Q: Which surface of the target, ribosome-binding factor A from a Parcubacteria group bacterium, does this nanobody cover?

Target sequence: MDEKRIQRIQNTIQNELGRIIQEEFDIPPKTLISITKVEISPDKQNANIYVSIFPDEKRDHTIDLLKKGAGYLKSFLEKRIRMHPIPKLHFTYDKTIAQTSRVYALMKHRDTKKSNA

Starting nanobody: QVQLQESGGGLVQAGGSLRLSCAASGSTSSIHIMGWYRQAPGKEREFVAGITRYGRTNYADSVKGRFTISRDNDTVYLQMNSLKPEDTAVYYCAATDLVITGGLRNADYWGQGTQVTVSS

Here is the predicted structure of the unmutated complex.
């Protein structure tokens, strides 16, 4: 039940934020940006926004611009979605060819030693 | 920490032309949009034109087709053609760090202003 609702919220954010980026963000010339995945934290306070950026030489600059504009992009999203609060936006480059092992390690690395005390 | 310096104002007859310039100095690397507002006596300051770092422009309806904004790095220009008495105002250079399209909604930095007077 909650999983299906979370997935619908993630899809809505992906679609609306994708439109906002194309309409409101000053995209660098000859640069393509797509949102590939949205992951909302369990407490709904944070959203990871995975983006694909082409060509590769535009990647780091474009990610930096998206991060600097995240608060402003969130304000546009607030006008389009009836969700309160809208989560904080965290932009990350989507490495669909290779998953980042650091992210998985952090997510899976739950210190079981602490819990066995 | 950003300073904006306007130049090019003056007196011109109706139908004439002026070119305004604005140079930014200081911590300019974050500036994304530069542009112009104007304020006539007793009126609110109004947006005139803006240009982003990537060259995207936006104009107030009252100046479209007559004014052209352009930009070279941290210097912005406003070519004002077919000037009318209604264009008489103090013109302020303005800038913002926001990475968005369109005009200067809440400019972070302002110049001192330059007077443009259009006589009939």
């Amino acid at each position: 039940m909650d999983e299906k609702r979370i997935q619908r919220i993630q899809n809505t954010i992906q679609n609306e934020l994708g439109r906002i980026i194309q309409e409101e963000f000053d995209i660098p010339p000859k640069t393509l940006i797509s949102i590939t995945k949205v992951e909302i934290s369990p407490d709904k306070q944070n959203a990871n926004i995975y983006v694909s950026i082409f060509p590769d030489e535009k990647r780091d600059h474009t990610i930096d611009l998206l991060k600097k504009g995240a608060g402003y992009l969130k304000s546009f999203l607030e006008k389009r979605i009836r969700m309160h609060p809208i989560p904080k936006l965290h932009f990350t480059y989507d490495k669909t060819i290779a998953q980042t092992s650091r992210v998985y390690a952090l997510m899976k690395h739950r210190d079981t030693k602490k819990s066995n005390a | 920490q950003v300073q904006l310096q306007e130049s090019g104002g003056g007196l011109v007859q109706a139908g004439g032309s002026l070119r305004l310039s604005c140079a930014a100095s200081g911590s300019t690397s974050s500036i994304h949009i530069m542009g112009w507002y104007r304020q006539a006596p007793g009126k609110e300051r109004e947006f005139v034109a803006g240009i982003t770092r990537y060259g995207r422009t936006n104009y107030a309806d009252s100046v479209k087709g007559r004014f052209t904004i352009s930009r070279d790095n941290d210097t912005v220009y406003l070519q004002m053609n077919s000037l009318k008495p209604e264009d008489t105002a103090v013109y302020y250079c303005a800038a913002t760090d926001l990475v968005i399209t369109g005009g200067l909604r809440n400019a972070d930095y302002w110049g001192q202003g330059t007077q443009v007077t259009v006589s009939s």

A: It covers a loop running from target Phe25 through Asp26 to Pro29, the helix end just before it, and a helical stretch bearing His61, Leu65 and Tyr72. All three of the nanobody's CDR loops take part, and numbering is sequential along each chain, not an antibody scheme. Structures and outcomes alike come from computation, not experiment. Each variant is compared with the baseline, the best design up to that point.

Q: What is the expected affinity change if binder Ile100 goes to Gly?

A: A predicted decrease. Ile100, in CDR3, rests against target Tyr72. Glycine removes that nonpolar side chain and makes the backbone more flexible, and either could explain why the variant has no reliably modelled binding position.

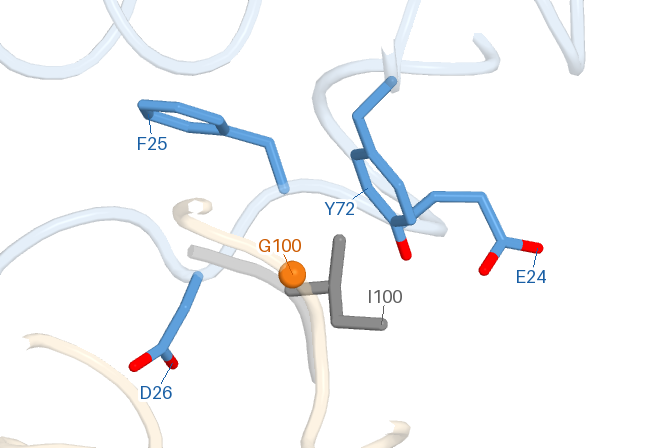
Ile100 to Gly near target Asp26 and Tyr72, with the old side chain gray, the new residue orange and the target blue. Each close-up shows one of several predicted models, with close polar atoms joined by dashes; a bond that most other predictions lack is treated as absent in the text.

Q: Does changing binder Tyr54 to Ile weaken the interaction?

A: Yes, it is predicted to weaken greatly. This CDR2 tyrosine lies along target Asp26, Ile27, Pro28 and Pro29 and hydrogen bonds to His61. With isoleucine the complex becomes uncertain, perhaps because a short, branched chain cannot cover the loop as a flat ring does.

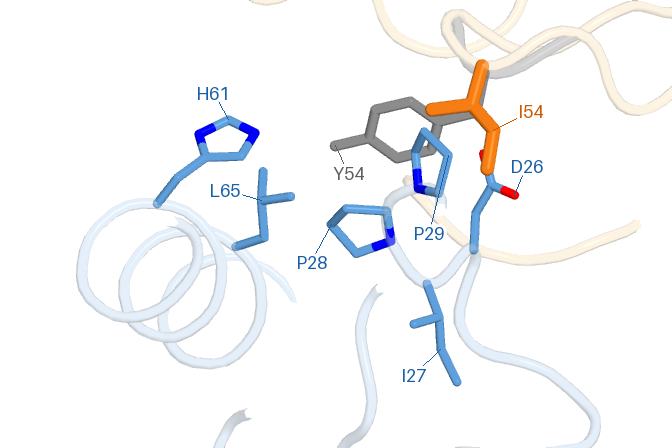
Tyr54 to Ile, laid onto the baseline's pose, beside target Asp26 to Pro29 and His61.

Q: Is Tyr54 to Asn likely to harm binding?

A: Yes, likely very harmful. Asparagine can form hydrogen bonds, but offers little nonpolar surface to the target's two prolines. No dependable arrangement of the two proteins emerges.

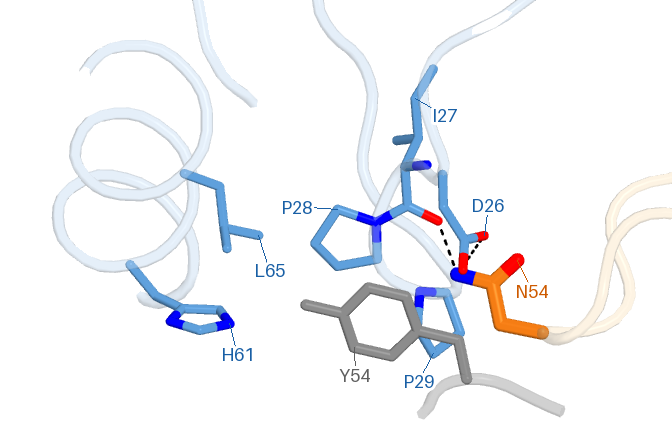
Tyr54 to Asn, with target Pro28, Pro29 and His61.

Q: Should the binder with Thr52 changed to His bind worse than the baseline?

A: Yes, far worse in the prediction. Thr52, also in CDR2, touches target Asp26 and hydrogen bonds to it. The histidine variant cannot be placed with confidence, and its larger ring may simply not fit where the small hydroxyl does.

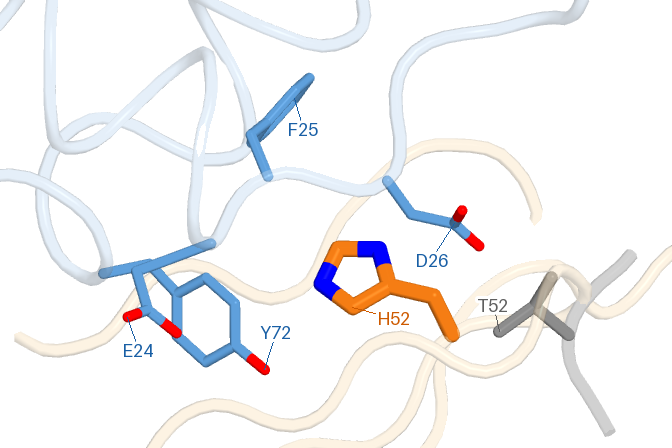
Thr52 to His, with target Glu24, Phe25, Asp26 and Tyr72.

Q: What affinity change is expected for binder Ile100 to Trp?

A: A large computed decrease. Tryptophan could in principle stack on target Tyr72, isoleucine's partner, but no convincing complex forms. Its rigid double ring is probably too bulky for this spot.

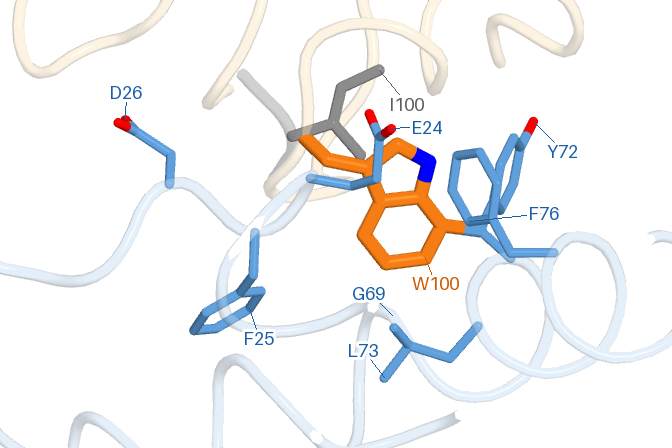
Tryptophan in place of Ile100, near target Tyr72, Leu73 and Phe76.

Q: Does binder Thr101 to Ala weaken the interaction?

A: Yes, it is predicted to. This CDR3 threonine hydrogen bonds to the backbone of target Glu23, pairs its own backbone with that of Glu24, and touches Asp26. Alanine gives up both a hydroxyl and some bulk, so the variant cannot separate their roles, and its position on the target is unclear.

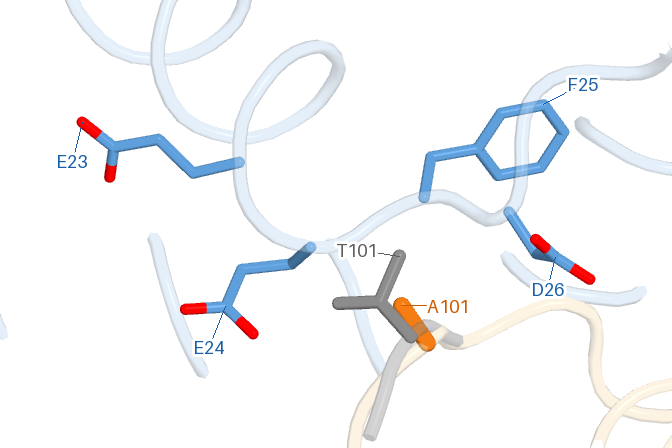
Thr101 to Ala, beside target Glu23 to Asp26.

Q: Is binder Tyr54 to Lys likely to be harmful?

A: Yes, severely so by prediction, with no trustworthy binding geometry. Lysine has the length to reach along the target loop, but a flexible, charged chain seems a poor substitute for a ring against Pro28 and Pro29.

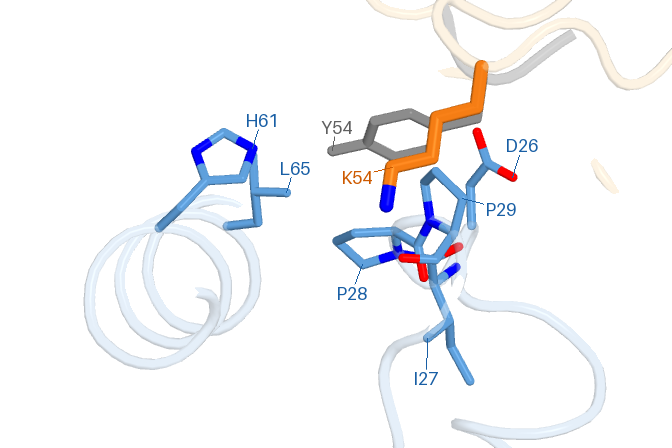
Tyr54 to Lys, overlaid on the baseline's pose, with target Pro28, Pro29 and His61.

Q: Should the Tyr54 to Ser variant bind worse than the baseline?

A: Yes, it is expected to bind much worse. Serine keeps a hydroxyl but holds it close to the backbone, presumably leaving the target loop uncovered and His61 out of reach. The modelled complex is again unreliable.

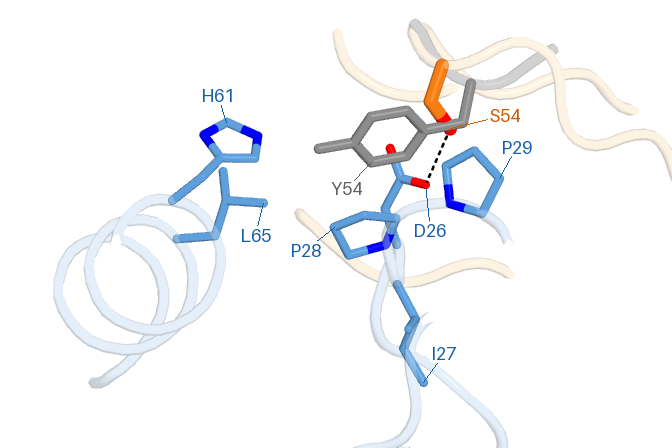
Serine replacing Tyr54, with target Asp26 to Pro29 and His61.

Q: How is affinity expected to change with binder Ile100 to Lys?

A: It is predicted to fall steeply. A compact hydrophobic group against target Tyr72 gives way to a long, charged one, and the binder has no well-defined placement. The cost of shielding that charge from water is a plausible cause.

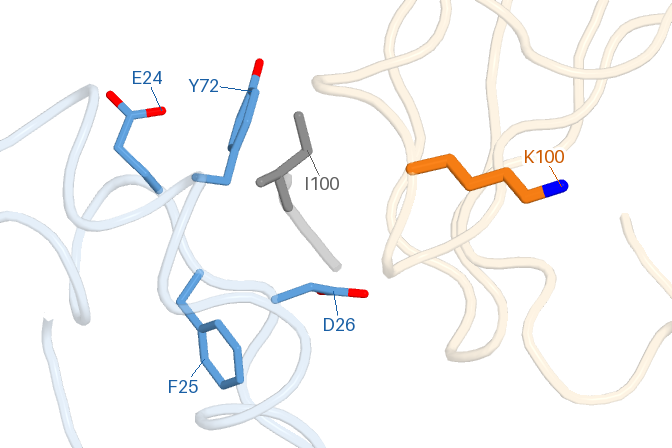
Ile100 to Lys, set onto the baseline's pose, near target Asp26 and Tyr72.

Q: Does binder Tyr54 to Phe weaken the interaction?

A: No, the predicted interaction tightens. Phenylalanine gives up the hydrogen bond to target His61, keeps the contacts from Asp26 to Pro29, and adds one with Leu65. The ring therefore appears to matter more than the hydroxyl. This variant becomes the baseline.

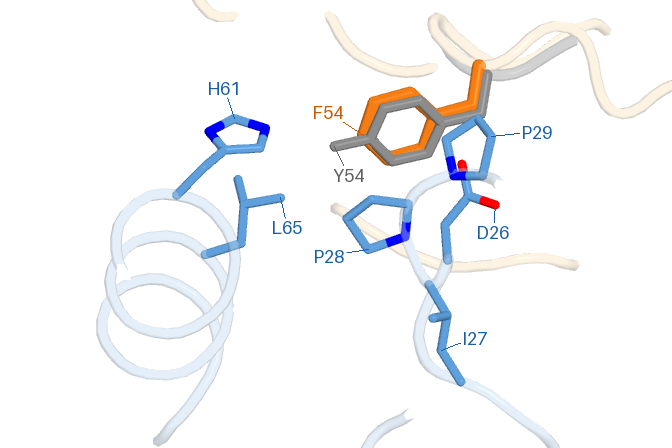
Tyr54 to Phe, with target Asp26 to Pro29, His61 and Leu65.

Q: Is binder Leu98 to Ser likely to hurt binding?

A: No, likely neutral. Serine still touches target Tyr72 from this CDR3 position, as leucine does. Nearby, binder Ile100 gains contact with target Leu73 and Phe76, while binder Thr101 loses its hydrogen bond to the Glu23 backbone. These shifts may offset each other, and the baseline keeps Leu98.

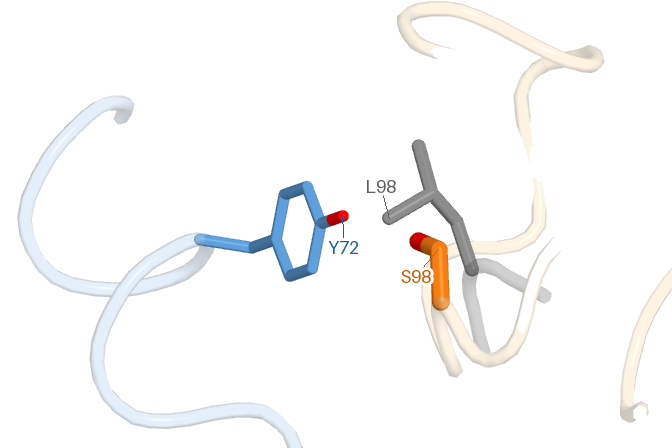
Leu98 to Ser, next to target Tyr72.

Q: Should binder Phe54 to Thr give worse binding than the baseline?

A: Yes, far worse as modelled. Phenylalanine spans the target loop and reaches Leu65, whereas threonine yields no credible complex. Like the other non-aromatic replacements here, it probably lacks the broad face this surface needs.

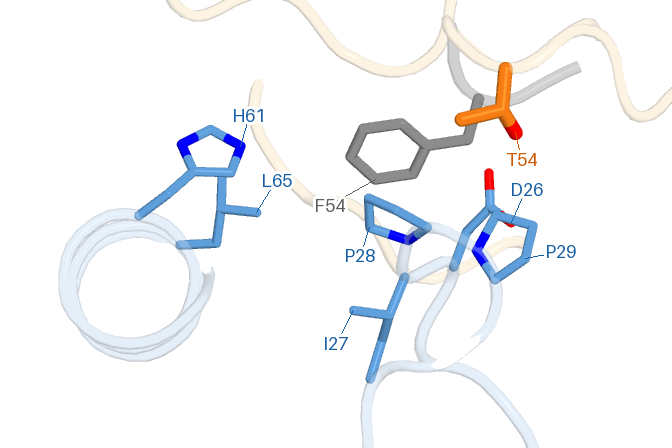
Phe54 to Thr, with target Pro28, Pro29 and Leu65.

Q: What is the expected affinity change for binder Val99 to Pro?

A: A predicted increase. Valine, in CDR3, contacts target Phe25, Asp26 and Leu65. Proline keeps Phe25 and Leu65 and trades the Asp26 packing for Lys68 and Gly69 on the helix. The backbone hydrogen bond to Asp26 survives, which proline can manage through its carbonyl.

Elsewhere, binder Arg105 loses a salt bridge with target Glu24 and sits near the like-charged Lys79. The new helix contacts, and perhaps a stiffer CDR3, seem to outweigh that. Pro99 joins Phe54 in the baseline.

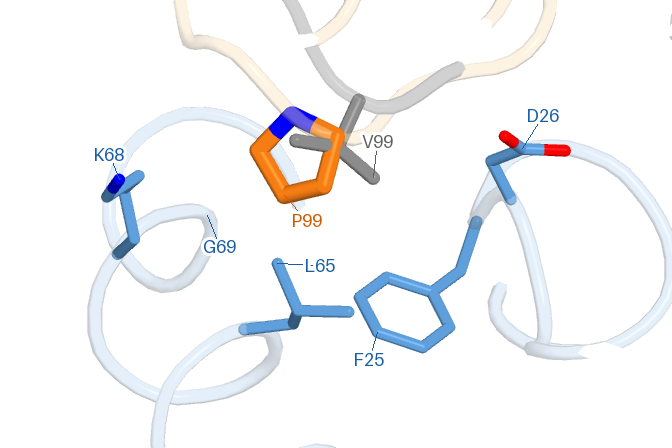
Val99 to Pro, among target Phe25, Asp26, Leu65, Lys68 and Gly69.

Q: Does changing binder Phe54 back to Tyr weaken the interaction?

A: No, the predicted interaction is essentially unaffected. Tyrosine regains the hydrogen bond to target His61 and loses Leu65. Binder Ile100 picks up target Phe25, Leu73 and Phe76, while binder Thr101 loses its Glu23 hydrogen bond and its packing against Glu24. With Pro99 present either ring serves, so phenylalanine's earlier advantage may depend on context. The baseline retains Phe54.

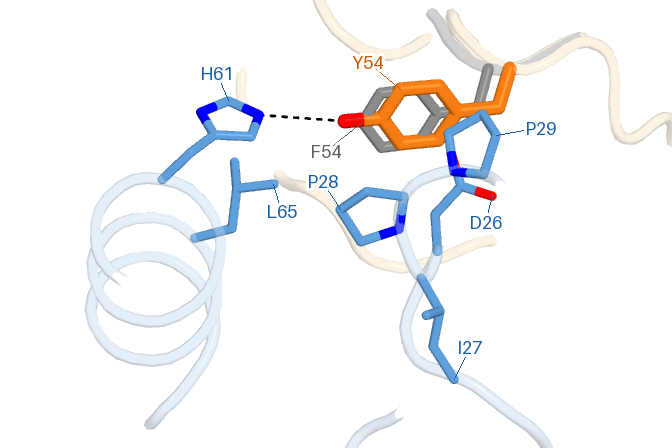
Phe54 to Tyr, with target Asp26 to Pro29, His61 and Leu65.

Q: Is binder Arg56 to Met likely to be harmful to binding?

A: Yes, likely very harmful. This CDR2 arginine lies against target Asp26, forms a salt bridge with it, and hydrogen bonds to the Ile27 backbone. Methionine only grazes Asp26. Binder Arg105 no longer sits close to target Lys79, but that relief apparently cannot make up for the lost polar bonds.

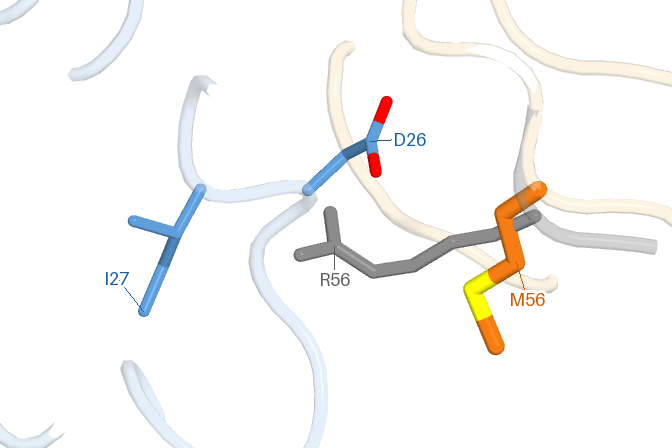
Arg56 to Met, beside target Asp26 and Ile27.

Q: Should the binder with Arg105 changed to Met bind worse than the baseline?

A: No, it is expected to bind about the same. The change removes a positive charge in CDR3 from the vicinity of target Lys79, and methionine just brushes Phe76. The repulsion was perhaps mild and the new contact too small to matter. Arg105 stays.

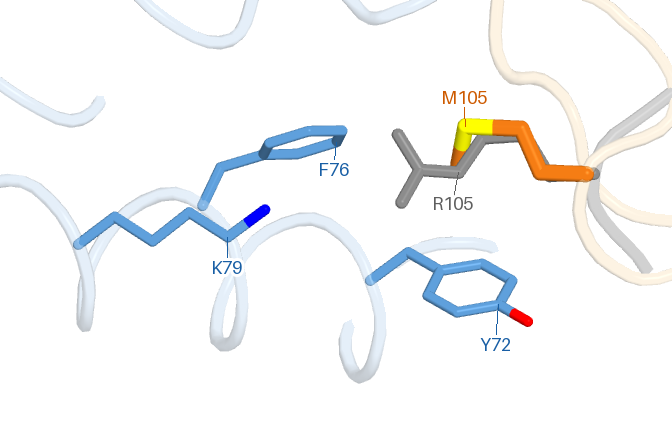
Arg105 to Met, near target Tyr72, Phe76 and Lys79.

Q: What should happen to affinity with binder Arg53 to Ser?

A: A decrease is predicted. Arg53, in CDR2, makes only marginal contact with target Asp26, and serine has no consistent target contact. Binder Arg105 also leaves the neighborhood of target Lys79. These contacts do not explain the drop, though arginine might attract the acidic loop from a distance or support the shape of CDR2.

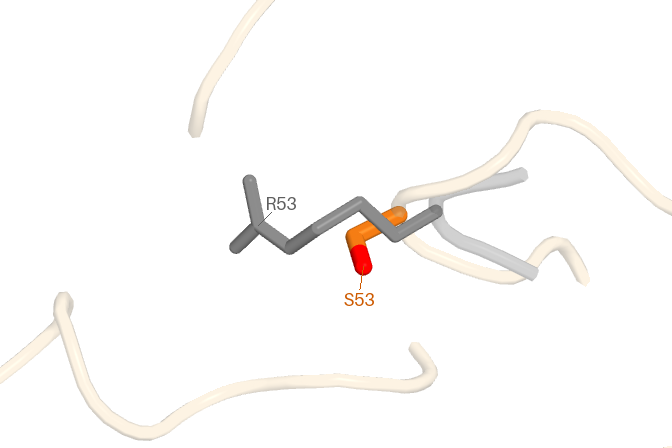
Arg53 to Ser, with no target residue near enough to be drawn.

Q: Does binder Ile100 to Leu weaken the interaction?

A: No, the computed interaction is much the same. Leucine leans on target Tyr72 just as isoleucine does. Set beside glycine, tryptophan and lysine, this suggests that moderate size and nonpolar character count for more than the exact branching. Ile100 remains in the baseline.

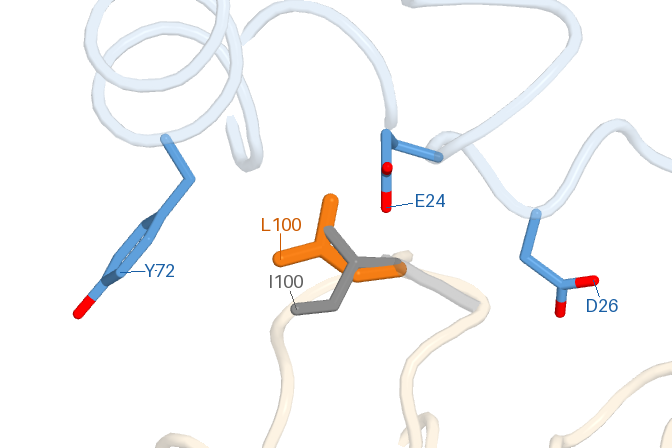
Ile100 to Leu, with target Glu24, Asp26 and Tyr72.

Q: Is binder Thr101 to Leu likely to harm binding?

A: No, likely beneficial. Leucine cannot make threonine's side-chain hydrogen bonds to the backbone of target Glu23 and Glu24, but it keeps the backbone pairing with Glu24 and the packing against Glu24 and Asp26. Binder His32 now reaches target Leu65, binder Ile100 adds Leu73 and Phe76, and binder Arg105 is no longer close to Lys79. Since alanine fares worse and leucine better, bulk seems more useful here than a hydroxyl. The change is carried forward.

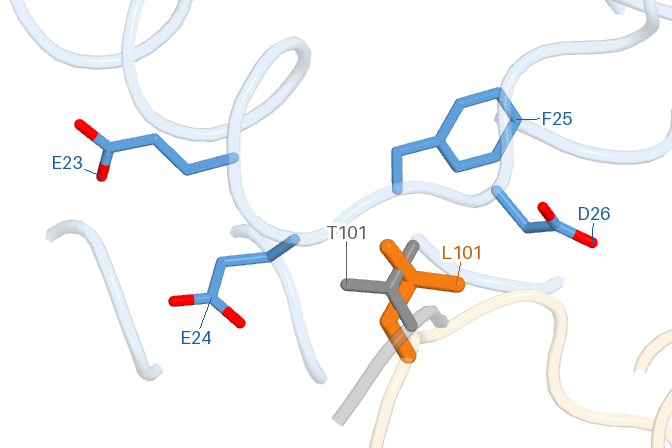
Thr101 to Leu, alongside target Glu23 to Asp26.

Q: Which design is best overall?

A: The one combining Tyr54 to Phe, Val99 to Pro and Thr101 to Leu. It is predicted to bind far better than the starting nanobody, with a confidently modelled interface.

Final sequence: QVQLQESGGGLVQAGGSLRLSCAASGSTSSIHIMGWYRQAPGKEREFVAGITRFGRTNYADSVKGRFTISRDNDTVYLQMNSLKPEDTAVYYCAATDLPILGGLRNADYWGQGTQVTVSS

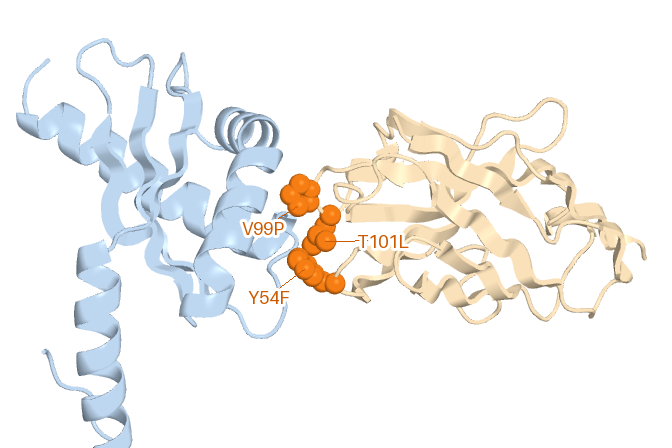
The whole final complex, with the target pale blue, the binder pale orange and the changed side chains as orange spheres.

Q: What does this target want from a binder?

A: The predictions favor surrounding target Asp26 with polar partners: a salt bridge from binder Arg56 and hydrogen bonds from Thr52 and His32, although His32 itself is never varied. They also favor an aromatic ring at binder position 54, Phe or Tyr, across the target's Pro28 and Pro29.

In CDR3 they favor nonpolar side chains that fit closely: proline at 99 against target Phe25 and Leu65, isoleucine or leucine at 100 against Tyr72, and leucine at 101, with backbone hydrogen bonds to target Asp26 and Glu24 preserved. Binder positions 98 and 105 each tolerate the one replacement tried.

The changes to avoid, as predicted, are losing the ring at 54, swapping Thr52 for the larger histidine, replacing Arg56 or Arg53 with the neutral residues tried, shrinking 101 to alanine, and making position 100 tiny, oversized or charged.